This site on a phage tail assembly protein from Sphingomonadaceae poses a mixed chemical problem: a binder must cover helices rich in leucine, valine and methionine while accommodating the charged and polar side chains among them. Every structure and binding outcome here comes from computation, and none has been measured.

Target: MADAAAPTADNQPQTVTITLSSPIMRGETEIRQVTLRKPKAGELRNLKVEELFNTDVNTLFVVLPRITMPTLMESDIAGLDTEDLLEFAGAVKGFFMPPAMKAAMVKALGG

Starting minibinder, 77 residues in three helices: SEELLREFVESEKRHLRRIREENPEFYRAYRRFMEEYMRERGIELPDDVDLSELLTPENAEYRSNFPLFYYQYKRSR

Here is the predicted structure of the unmutated complex.
Amino acid sequence: MADAAAPTADNQPQTVTITLSSPIMRGETEIRQVTLRKPKAGELRNLKVEELFNTDVNTLFVVLPRITMPTLMESDIAGLDTEDLLEFAGAVKGFFMPPAMKAAMVKALGG
Amino acid sequence: SEELLREFVESEKRHLRRIREENPEFYRAYRRFMEEYMRERGIELPDDVDLSELLTPENAEYRSNFPLFYYQYKRSR
């Protein structure tokens, strides 16, 4: 079911926080957690819907810098462990999954 | 970044195999989901093929749902 804390018609952006298995070093700063927000329509300009839906690795290099906090650059993304990159891919897919398909996955998983 | 794609696909295969071994009911649930997903697209999944073998760079449609399944799996543990 939907978020128990949220009624209907919530205008706040949906966000997801990922804890990295391998922290990113940005100068003297260590990044251990990255928050993603749902992209706005303008941030999807020039991206093909099929590439977003398929969560293509190259598409992650385009989308993640636009929606991560702290902002991940291409070099940060290229250096991620593949296990962390897979989790980012899943989070992004979750923002764009059609409702009927999400319901089918939840049903299949016993939820 | 052909190399990154190949590494990513190998990571997908490895994690799906691990889920099959460690939590067969989650694996069967994902297989059931994929059977329905592909049937809606006119494709019958082979009964005798492990899903991890279908995760190849060429089979983007077969790979496209595993990241979200993996994401959900990690949060259900």

Each round modifies the baseline, the best design so far, and is judged against it.

## Round 1: S11P

The binder with S11P is predicted to fall far short of the baseline. Its Ser11, in helix 1, hydrogen-bonds to target Thr82. Proline removes the hydroxyl and probably distorts the helix, and the variant cannot be placed reliably on the target. Serine stays.

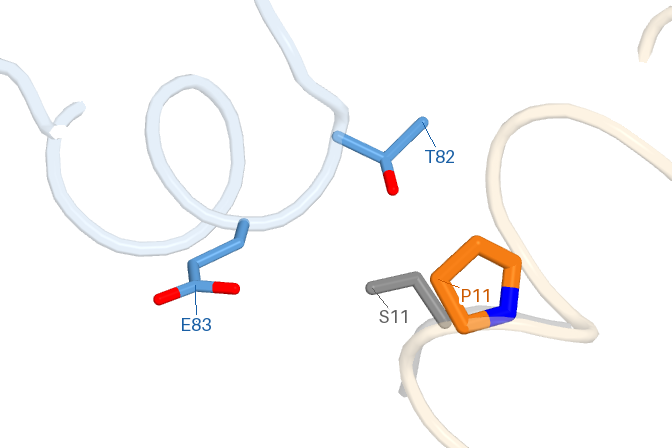
S11P laid onto the earlier pose near target Thr82 and Glu83, with the old side chain gray, the new one orange and target residues blue. Here and below, any dashes link polar atoms that lie close in one sampled model; the text counts only contacts that most of the models share.

## Round 2: A60R

Modelling A60R suggests better binding. In binder helix 3, Ala60 only grazes target Asn54, whereas arginine reaches target Glu51 and forms a salt bridge, a plausible source of the gain. A60R enters the baseline.

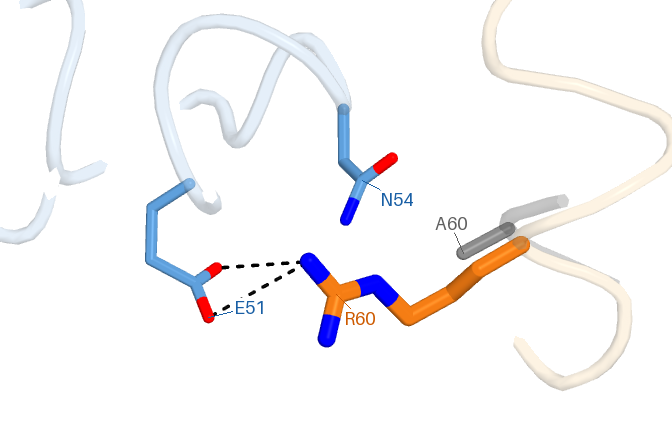
A60R beside target Glu51 and Asn54.

## Round 3: R75M

Carrying R75M, the design is expected to bind far more weakly. Arg75, in binder helix 3, makes a salt bridge with target Glu87 and a hydrogen bond to the backbone of target Thr17. Methionine can supply neither, which may be why no convincing pose emerges. Arginine stays.

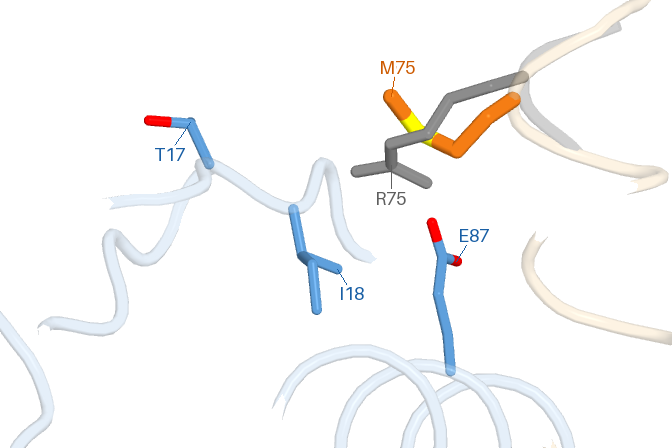
R75M laid onto the earlier pose near target Thr17, Ile18 and Glu87.

## Round 4: S64Y

The S64Y variant's predicted affinity is far lower than the baseline's. Binder Ser64, in helix 3, lies against target Asn54 and has a backbone hydrogen bond with target Lys93. Tyrosine bonds to the Asn54 backbone and spreads over target Thr55 and Asp56, but the Lys93 bond disappears, as do distant contacts from binder Ser1 and Phe26. The ring may shift the whole binder, and the replacement is dropped.

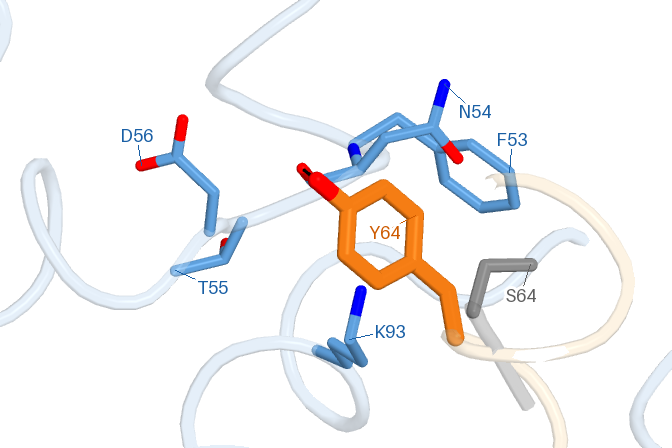
S64Y among target Asn54, Thr55, Asp56 and Lys93.

## Round 5: F69R

With F69R, the complex is predicted to form much less readily. Phe69, in binder helix 3, rests against target Met105 and Leu109. Arginine brings a charge to this hydrophobic patch, probably at a heavy desolvation cost, and the binder's placement becomes uncertain. Phenylalanine stays.

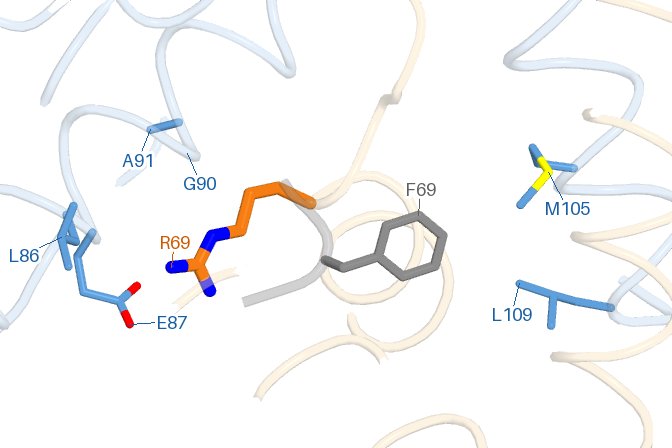
F69R with target Glu87, Met105 and Leu109.

## Round 6: Y70F

The binder with Y70F roughly matches the baseline in computed binding. Either ring, projecting from helix 3, contacts target Glu83, Leu86 and Glu87, so the hydroxyl seems dispensable. The baseline keeps tyrosine.

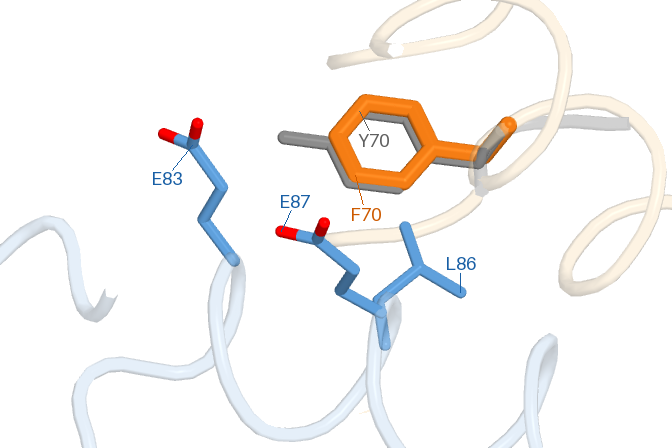
Y70F against target Glu83, Leu86 and Glu87.

## Round 7: A29V

The calculation for A29V points to poorer binding. Ala29, in binder helix 2, touches target Leu109, and valine reaches target Ala108 as well. The added contact does not explain the loss, though valine's lower helix propensity might. Alanine stays.

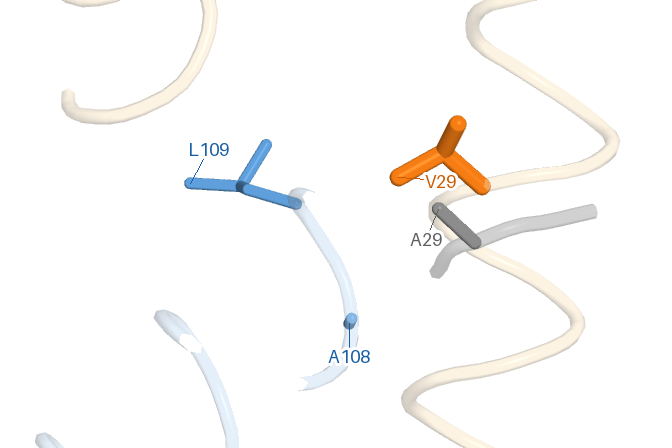
A29V beside target Ala108 and Leu109.

## Round 8: L4I and F69Y

Carrying L4I and F69Y, the design is predicted to be a much weaker binder. Its Leu4, in helix 1, covers target Val57 and Phe61, while isoleucine reaches only Phe61. Binder Tyr69 still meets target Met105 and Leu109 but adds a hydroxyl to nonpolar surroundings. Either replacement could be responsible, and neither is kept.

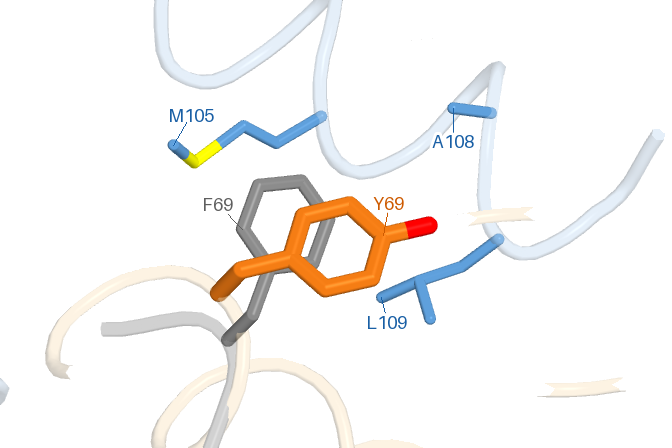
F69Y beside target Met105, Ala108 and Leu109.

## Round 9: R63F and N65S

The modelled affinity of the variant with R63F and N65S is far lower. In binder helix 3, Arg63 only brushes target Thr55, while Asn65 hydrogen-bonds to target Lys93. The variant has no dependable pose, and the cost of shortening asparagine cannot be separated from that of exchanging a charge for a ring. Both are dropped.

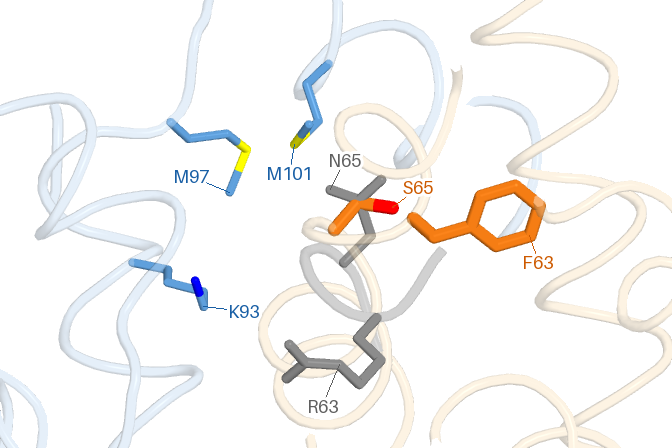
N65S and R63F with target Lys93, Met97 and Met101.

## Round 10: R60E

After R60E, the complex is expected to form about as readily. The salt bridge to target Glu51 goes, binder Glu60 sits near the like charge of target Asp56, and binder Tyr71 leaves target Val16. The contacts do not explain this tolerance, which cautions against crediting the gain in round 2 to the salt bridge alone. Arginine stays.

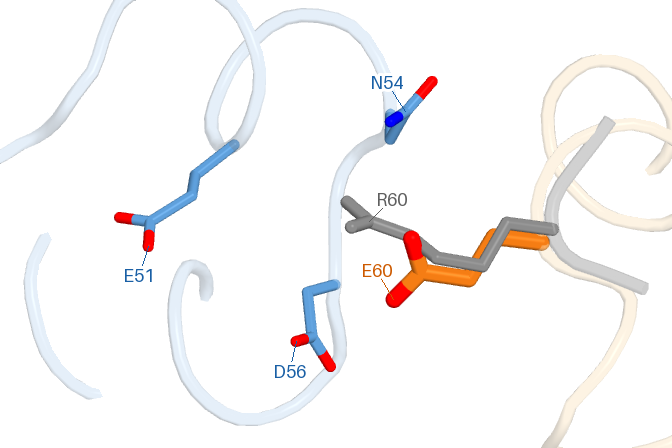
R60E near target Glu51, Asn54 and Asp56.

## Round 11: Y37F and L68Y

The binder with Y37F and L68Y is predicted to outbind the baseline. In its helix 3, Tyr68 keeps leucine's contacts with target Gly94, Met97 and Met105 and gives up those with Gly90 and Lys93. In its helix 2, Phe37 retains only a trace of tyrosine's contact with target Met101. A broad ring may suit a glycine surface edged by methionines, but neither replacement is tested alone. Both are carried forward.

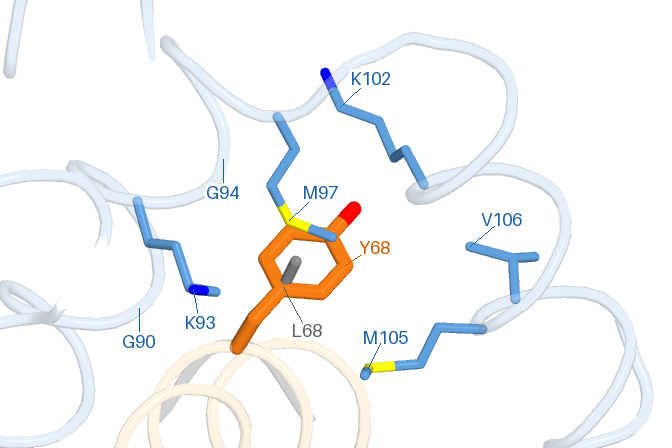
L68Y among target Gly94, Met97, Lys102 and Met105.

## Round 12: S1N and F8I

Modelling S1N with F8I suggests much poorer binding. Phe8, in binder helix 1, spans target Val57, Leu85 and Leu86, and the smaller isoleucine misses Leu86. At the binder's N-terminus, Asn1 loses the backbone hydrogen bond to target Asn58, and other contacts rearrange. Thinner hydrophobic cover is a plausible cause, though either replacement could contribute. Neither is kept.

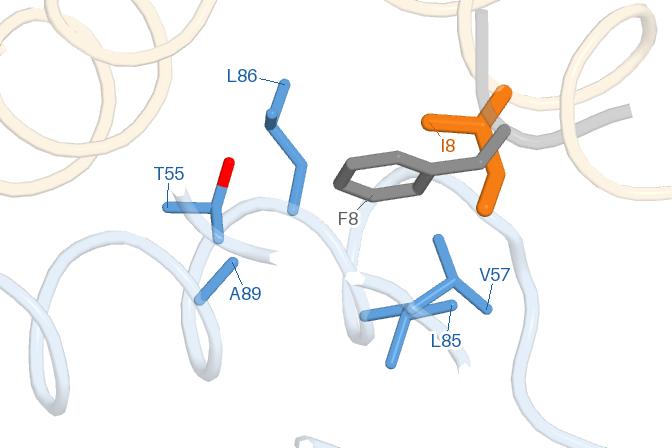
F8I among target Val57, Leu85 and Leu86.

## Round 13: Y70F

Carrying Y70F, the updated design is predicted to bind about as well as the baseline. The ring again lies against target Glu83, Leu86 and Glu87, and binder Arg60 leaves target Asn54 at no evident cost. Tyrosine remains, though its hydroxyl again seems to add little.

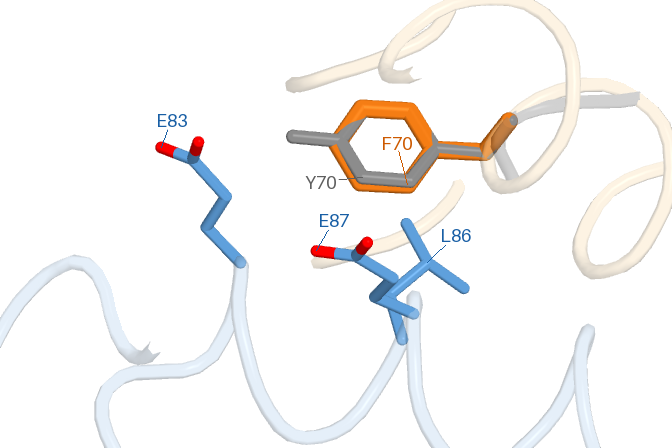
Y70F beside target Glu83, Leu86 and Glu87.

## Round 14: F26H and N65F

The computed affinity of the variant with F26H and N65F is about the same. His26, in binder helix 2, preserves the contact with target Leu109. Binder Asn65 touches target Met105 in this baseline, whereas phenylalanine reaches target Phe53, Lys93, Met97 and Met101. Contacts elsewhere come and go, so the effects may cancel. The baseline is unchanged.

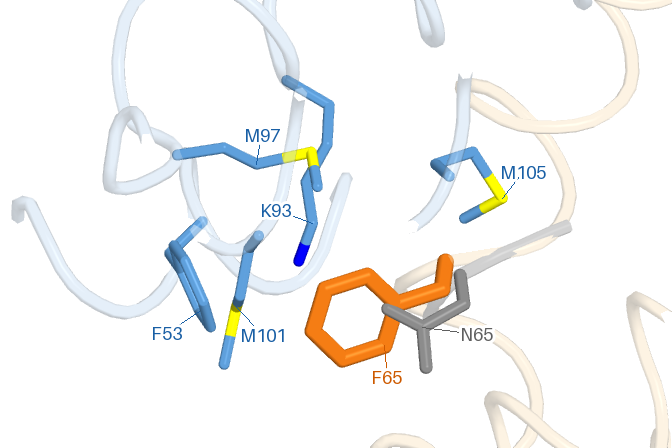
N65F among target Phe53, Lys93, Met97 and Met101.

## Round 15: S1T

With S1T, the complex is predicted to form less readily. Threonine keeps the backbone hydrogen bond to target Asn58, but binder Leu5 loses touch with target Val57. Perhaps the added methyl nudges the start of helix 1. Serine stays.

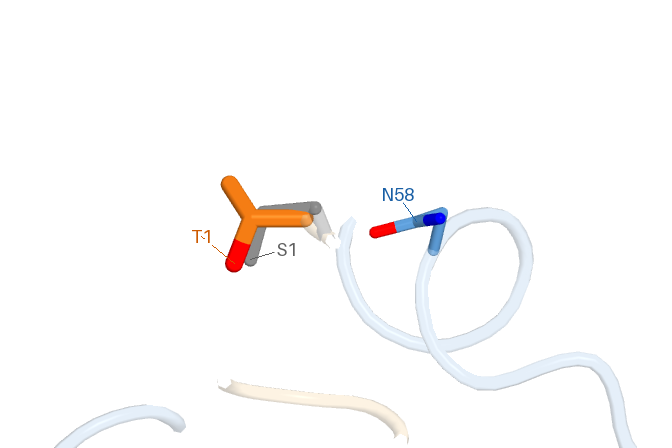
S1T beside target Asn58.

## Round 16: P67N

The binder with P67N outperforms the baseline in predicted binding. Its Pro67, in helix 3, contacts target Thr55, Leu86 and Ala89. Asparagine gives up Leu86, keeps the others and hydrogen-bonds to Thr55. Nearby, binder Ser64 settles against target Thr55 and Lys93, trading its backbone bond with Lys93 for a side-chain one. This polar network probably accounts for the gain, and P67N is carried forward.

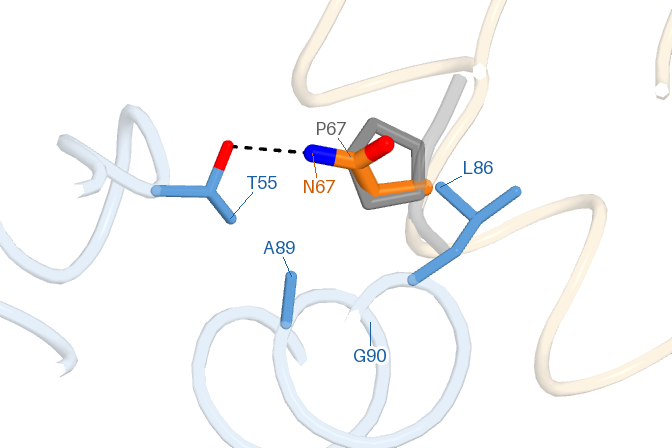
P67N among target Thr55, Leu86 and Ala89.

## Round 17: H15M and S64L

The calculation for H15M with S64L indicates poorer binding. Met15, in binder helix 1, keeps histidine's contacts with target Glu83 and Leu86. Binder Leu64 keeps serine's neighbours but loses the hydrogen bond to target Lys93. The links from binder Asn67 to target Thr55 and binder Arg60 to target Glu51 also break, perhaps outweighing a new salt bridge from binder Arg18 to target Glu83. Neither replacement is isolated, and both are dropped.

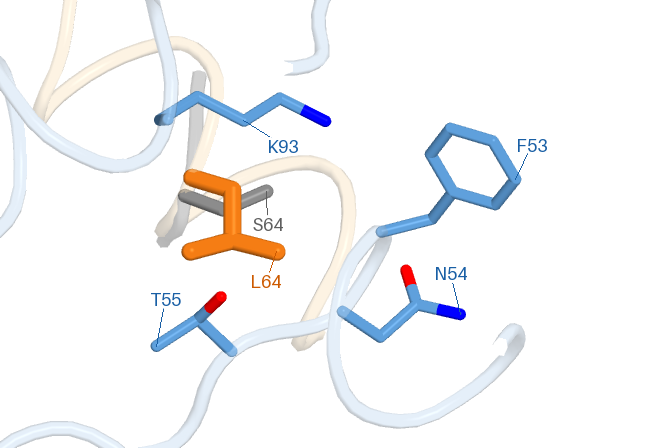
S64L among target Asn54, Thr55 and Lys93.

## What this target wants

The best design comes from round 16. It carries Y37F, A60R, P67N and L68Y and is predicted to bind far better than the start, with a confidently modelled interface.

Final sequence: SEELLREFVESEKRHLRRIREENPEFYRAYRRFMEEFMRERGIELPDDVDLSELLTPENREYRSNFNYFYYQYKRSR

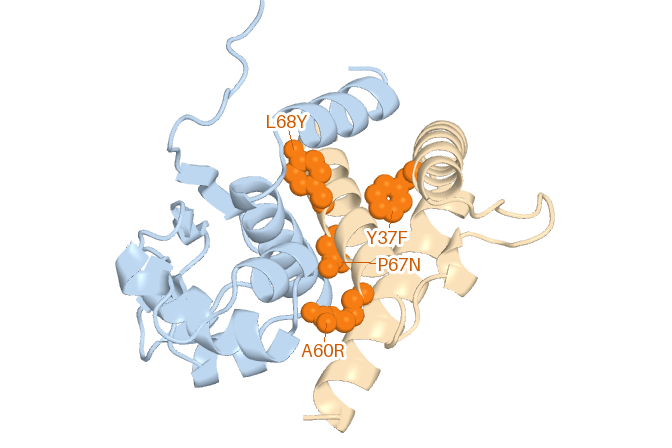
The final complex, with the target pale blue, the binder pale orange and side chains that differ from the start as orange spheres.

The predictions favor hydrophobic cover over two patches. Binder Leu4 and Phe8 serve the one formed by target Val57, Phe61, Leu85 and Leu86. Binder rings at positions 26, 33, 68 and 69 serve the one around target Met97, Met105 and Leu109, with alanine preferred to valine at binder position 29. At binder position 70, tyrosine and phenylalanine do about equally well.

Around these patches, the predictions favor specific polar partners: binder Ser11 for target Thr82, binder Ser64 for target Lys93, binder Asn67 for target Thr55, and binder Arg75 for target Glu87 and Thr17. Binder position 60 seems to accept a long polar side chain of either charge, and position 1 does best with serine among the residues tried.

They argue against giving the binder a proline at 11, a charge at 69, a bulky side chain at 64 or a nonpolar one at 75. Touching more of the target does not by itself improve predicted binding.